A glutamate on the first helix of the target, a ketosteroid isomerase-like protein from Enterovirga, is the landmark of this site: three side chains of the starting nanobody converge on it. Every structure and outcome described here is a computer prediction, and none comes from an experiment.

The target sequence: MVTKSEVEALLRAAYAARQRGDLDEVMGFFGEGAHFSVSGSAAASPVPTVASGSAAICEVLRRLVSAFEFKEATIVSLVVDGAEAAVHWHVHVRSLATGEEAETDILDMLRIEDGRIVSLRQFADTALINRLLGR

The starting nanobody, or binder: QVQLQESGGGLVQAGGSLRLSCAASGIKSDNYLQAWYRQTPGKQRERIAIIFSSGNAFYVDSVKGRFTISRDDAKNTMYLQMNSLIPEDTAVYYCNLQIIPGGRVSPFWGRGTQVTVSS

Numbering runs sequentially along each chain, without an antibody scheme. That glutamate, target Glu6, meets binder Phe52, Ser54 and Asn56 of CDR2. Further along the helix, target Ala9, Arg12 and Ala13 lie against the binder's CDR1 and CDR3, and CDR3 also reaches target Arg20 and Glu25. Each mutant is made from, and compared with, the current lead, initially this starting design.

The mutant p.Val105Arg is a far poorer predicted binder. The backbone of this CDR3 valine hydrogen-bonds to target Arg20, whereas the arginine finds no lasting contact and the binder shifts position. A long, positive side chain may be unwelcome near the target's own arginines.

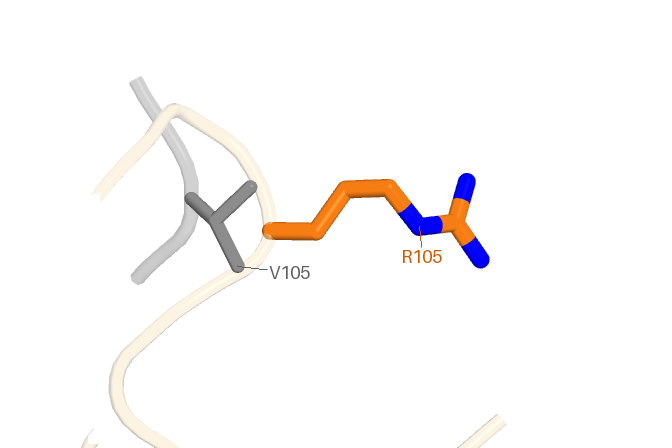
Close-up of p.Val105Arg, with the old side chain gray and the new one orange; target residues, blue in these views, are too distant to appear here. These views use one predicted model apiece and draw its polar contacts as dashes; only those that persist from model to model count as bonds in the text.

With p.Pro107Ile, also in CDR3, the design falls far behind in the prediction. Proline rests on target Glu25, while isoleucine leans on Arg20, and binder Ile100 loses target Ala13. New contacts form elsewhere, but binder Asp61 also nears the like-charged target Glu32. The branched side chain may be too bulky here.

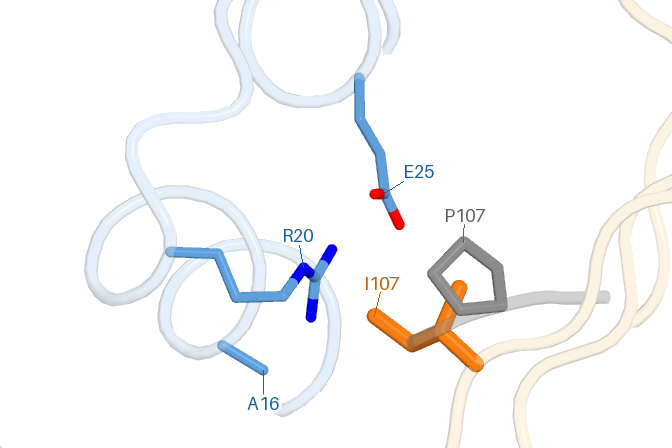
Close-up of p.Pro107Ile with target Ala16, Arg20 and Glu25.

The CDR2 pair p.Phe52Tyr + p.Phe58Tyr is predicted to be severely damaging. Phe52 lies against target Glu6, and Phe58 against target Met1, Val2, Asp114 and Gly115; with the tyrosines, the binder cannot be placed reliably. An added hydroxyl may not fit, though either mutation could be responsible.

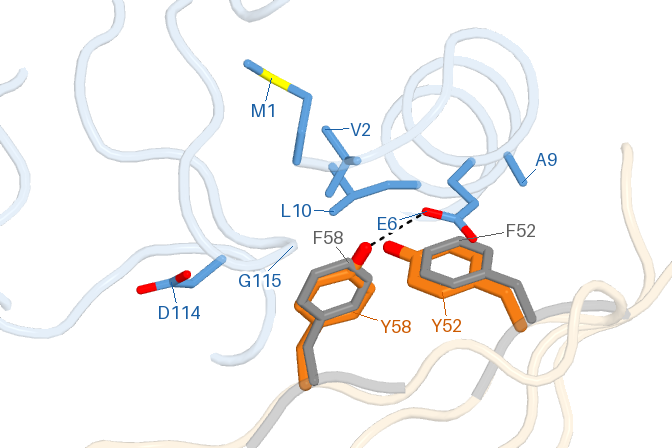
Close-up of p.Phe52Tyr + p.Phe58Tyr with target Met1, Val2, Glu6, Ala9, Leu10, Asp114 and Gly115.

The mutant p.Gly102Pro comes out ahead in the prediction and becomes the current lead. This CDR3 glycine has no stable partner, but proline settles against target Arg12 and Ala16. In the framework, binder Arg45 gains target Asp24 and binder Arg47 hydrogen-bonds to the backbone of target Gly28, although binder Ile100 loses Ala13. Proline plausibly helps by adding nonpolar surface and restraining the loop.

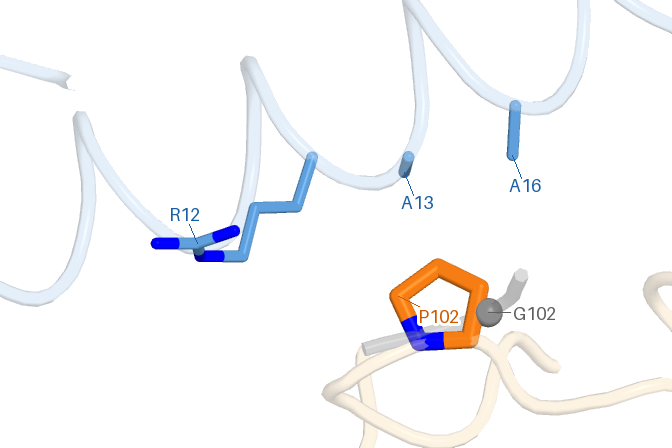
Close-up of p.Gly102Pro with target Arg12, Ala13 and Ala16.

Next door, p.Pro101Gly is predicted to be advantageous and is carried forward. The proline only grazes target Arg12 and glycine holds no contact, so the benefit probably comes from letting CDR3 resettle. Binder Gln98 gains a hydrogen bond to target Glu25, Ile100 gains target Arg12, and Phe58 gains target Met1. Meanwhile, binder Pro102 gives up both its contacts and Pro107 leaves Glu25.

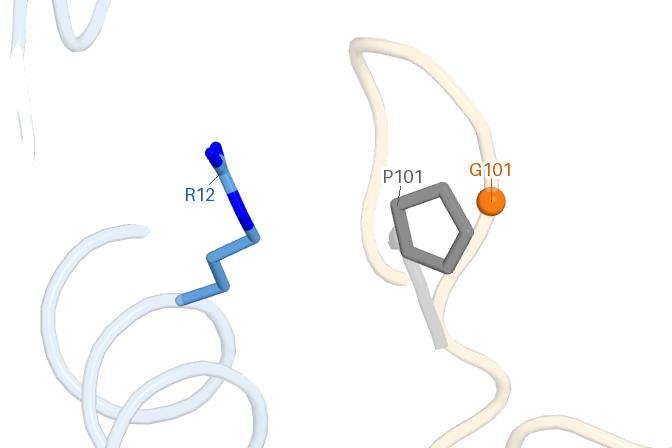
Close-up of p.Pro101Gly with target Arg12.

In CDR2, p.Asn56Trp makes a poorer predicted binder. Asparagine hydrogen-bonds to target Glu6 and the backbone of target Met1. Tryptophan keeps the Met1 bond and lies against that residue, but abandons Glu6, while binder Phe58 loses Met1. New bonds to Glu6 from binder Ser53 and the Ser54 backbone apparently cannot replace a compact amide that serves both partners.

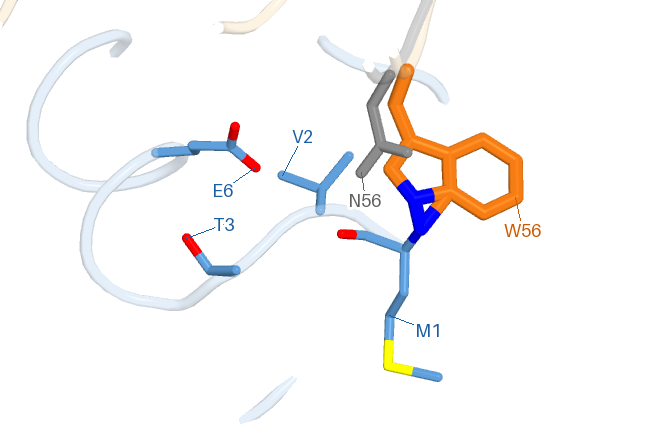
Close-up of p.Asn56Trp with target Met1, Val2, Thr3 and Glu6.

The CDR3 mutation p.Gly103Asp is predicted to be tolerated, leaving the current lead in place. Neither residue engages the target consistently, which may be why the charge matters little. Elsewhere, binder Lys64 gains a salt bridge to target Asp114, and binder Phe58 loses target Met1.

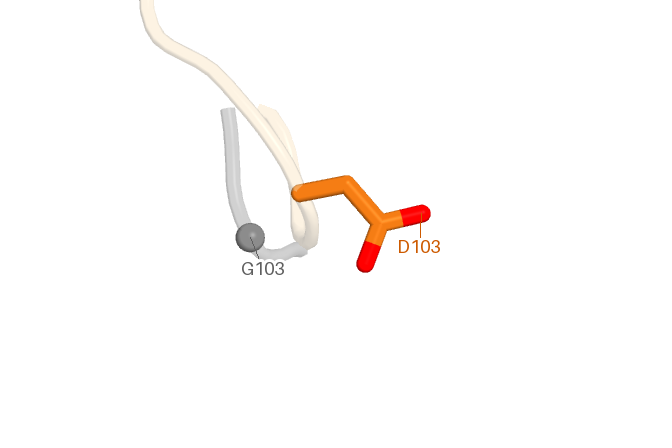
Close-up of p.Gly103Asp, with no target residue near enough to draw.

The mutant p.Pro107Tyr comes out behind in the prediction. In the current lead, the proline rests on target Arg20, and tyrosine does the same. The contacts do not explain the loss, although, as with isoleucine, a larger side chain fares worse.

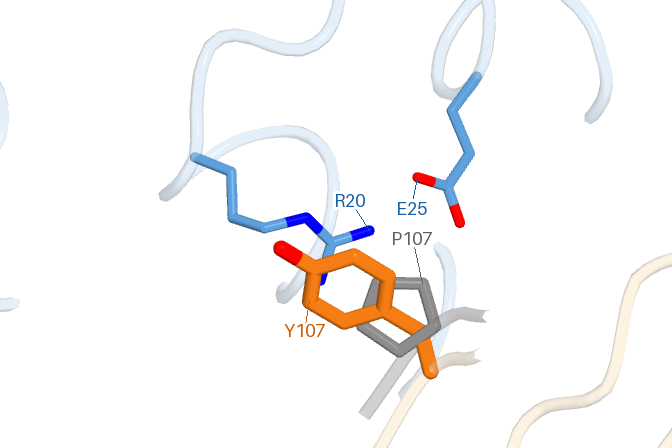
Close-up of p.Pro107Tyr with target Arg20 and Glu25.

For p.Phe52Arg, the prediction is much poorer binding. The CDR2 phenylalanine now sits among target Val2, Glu6 and Leu10, and with arginine no dependable arrangement of the complex emerges. Despite the nearby glutamate, this spot seems to need a nonpolar ring more than an opposite charge.

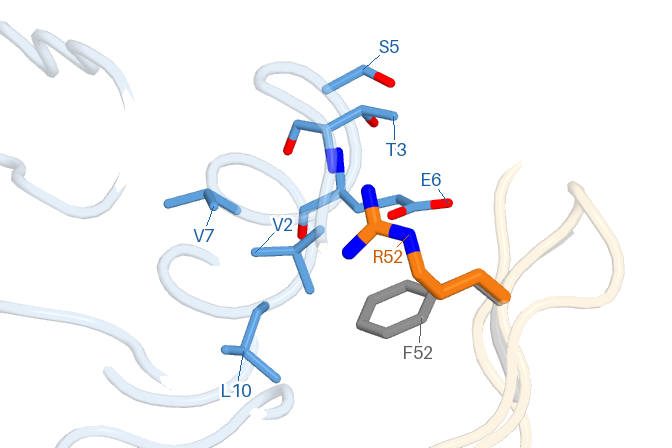
Close-up of p.Phe52Arg, laid onto the earlier design's pose, with target Val2, Thr3, Ser5, Glu6, Val7 and Leu10.

The mutant p.Pro107Ala finishes about level in the prediction and is not kept. Alanine only brushes target Arg20 and Glu25; binder Lys64 gains the salt bridge to target Asp114, while binder Gln44 loses target Asp24. Proline's ring and its contact with Arg20 therefore look dispensable.

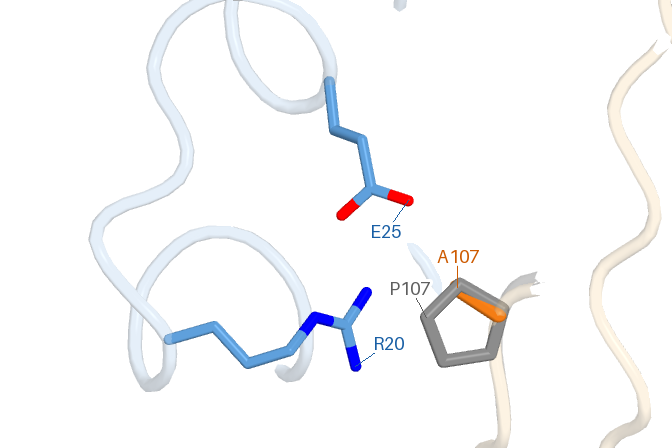
Close-up of p.Pro107Ala with target Arg20 and Glu25.

In CDR3, p.Ile100Pro is predicted to be highly damaging. Isoleucine spans target Ala9 and Arg12, but proline reaches only Ala9. Binder Gln98 loses target Ala13 and binder Trp109 loses target Glu25, though the Val105 backbone gains a bond to target Arg20. Proline probably covers too little of the helix and may distort the loop.

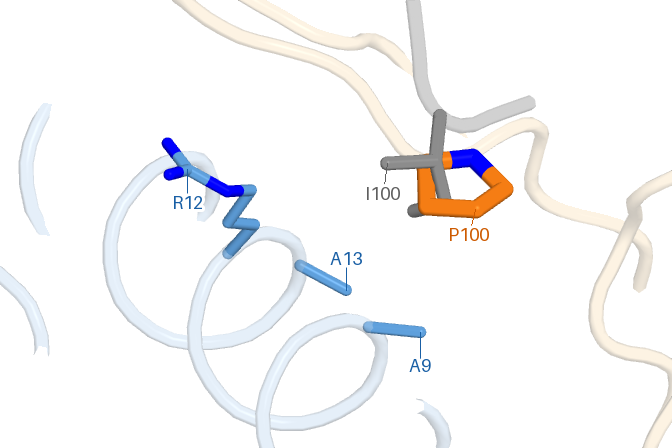
Close-up of p.Ile100Pro with target Ala9, Arg12 and Ala13.

The mutant p.Leu33Lys is a much poorer predicted binder. This CDR1 leucine covers target Ala9, and with lysine the binder's position becomes uncertain. An alanine methyl offers a charge no partner, so the position likely calls for a hydrophobic side chain.

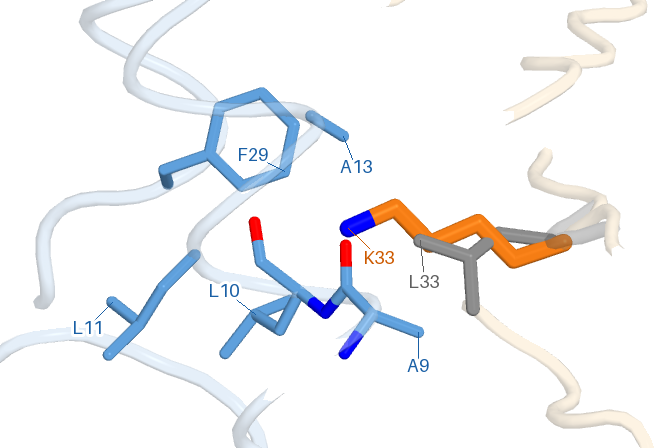
Close-up of p.Leu33Lys, laid onto the earlier design's pose, with target Ala9, Leu10, Leu11, Ala13 and Phe29.

With p.Leu33Ser + p.Ser54His, the design lands far behind in the prediction. The mutations replace both the leucine on target Ala9 and the serine that hydrogen-bonds to target Glu6, and no convincing complex results. Losing leucine's nonpolar surface would fit the lysine result, but the histidine's share cannot be separated out.

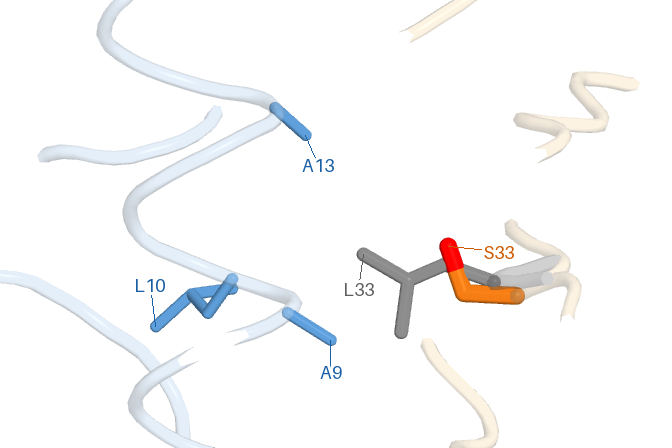
Close-up of p.Leu33Ser, laid onto the earlier design's pose, with target Ala9, Leu10 and Ala13.

The CDR3 pair p.Gln98Asn + p.Pro107Ser gives a better predicted binder and takes over as the current lead. Asparagine, one carbon shorter, keeps glutamine's contact with target Ala13 and its hydrogen bond to target Glu25. Serine trades proline's contact with target Arg20 for another bond to Glu25. Binder Tyr37 also bonds to the Glu25 backbone, and binder Ile100 regains Ala13. This network around the glutamate plausibly explains the gain, though neither mutation can be credited alone.

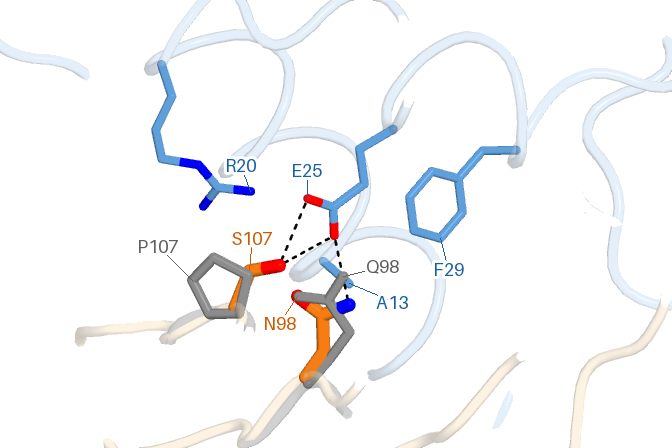
Close-up of p.Gln98Asn + p.Pro107Ser with target Ala13, Arg20, Glu25 and Phe29.

In CDR2, p.Ile50Val makes little difference to the prediction and is left aside. Isoleucine only skims target Leu10 and valine has no persistent contact, so the missing carbon presumably contributes little.

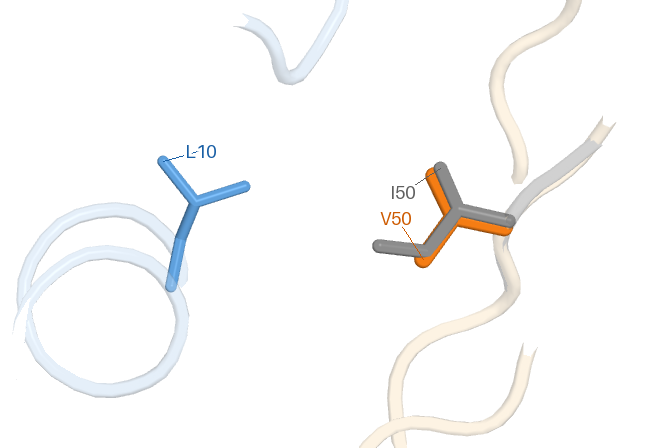
Close-up of p.Ile50Val with target Leu10.

The mutant p.Ile100Arg comes out far behind in the prediction. Isoleucine now covers target Ala9, Arg12 and Ala13, whereas arginine leaves the binder without a reliable placement. It would put a charge over two alanines and beside another arginine. Together with the proline result, this suggests a need for isoleucine's nonpolar reach.

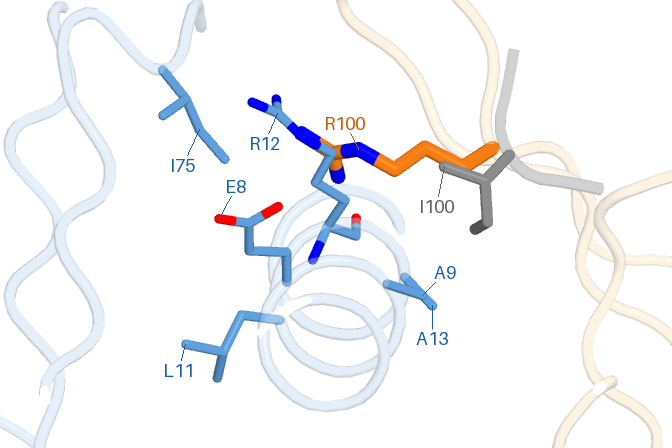
Close-up of p.Ile100Arg, laid onto the earlier design's pose, with target Glu8, Ala9, Leu11, Arg12, Ala13 and Ile75.

The mutation p.Asn98Glu is predicted to be damaging. Glutamate still touches target Ala13, but replaces the hydrogen bond to target Glu25 with a like charge nearby. Binder Tyr37 loses target Gly28 and its bond to the Glu25 backbone, and binder Ile100 loses Ala13. Repulsion between the carboxylates probably loosens the whole patch.

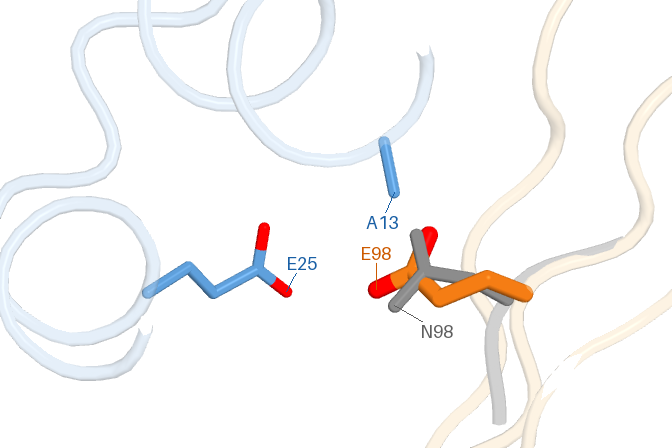
Close-up of p.Asn98Glu with target Ala13 and Glu25.

The best design overall carries p.Gln98Asn + p.Pro101Gly + p.Gly102Pro + p.Pro107Ser, all in CDR3. It is a far better predicted binder than the start, and its interface is modelled with confidence.

Its sequence: QVQLQESGGGLVQAGGSLRLSCAASGIKSDNYLQAWYRQTPGKQRERIAIIFSSGNAFYVDSVKGRFTISRDDAKNTMYLQMNSLIPEDTAVYYCNLNIIGPGRVSSFWGRGTQVTVSS

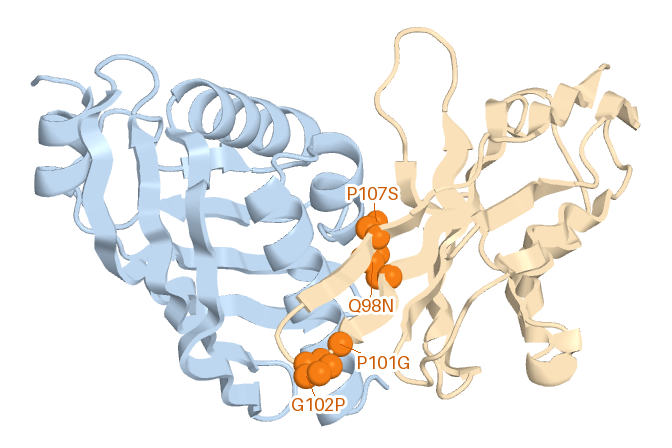
The final complex, with the target pale blue, the binder pale orange and the side chains that differ from the start as orange spheres.

Against this target, the predictions favor nonpolar cover for the first helix: binder Leu33 on target Ala9, Ile100 across Ala9, Arg12 and Ala13, and Phe52 beside Val2, Glu6 and Leu10. Binder Val105 adds cover over target Arg12, Ala13 and Ala16, while Phe58 lies against target Val2, Asp114 and Gly115. The two target glutamates appear best served by small, neutral hydrogen-bond donors, with binder Ser54 and Asn56 at Glu6, and Asn98 and Ser107 at Glu25. Framework Tyr37, Arg45, Arg47 and Trp109 complete the interface around target Asp24, Glu25 and Gly28. Within CDR3, glycine at 101 followed by proline at 102 is favored, probably for loop shape, while binder positions 50 and 103 tolerate the changes tried.

The predictions argue against positive charge at binder positions 33, 52, 100 and 105, proline at 100, an acid at 98, bulky side chains at 56 and 107, and paired tyrosines at 52 and 58.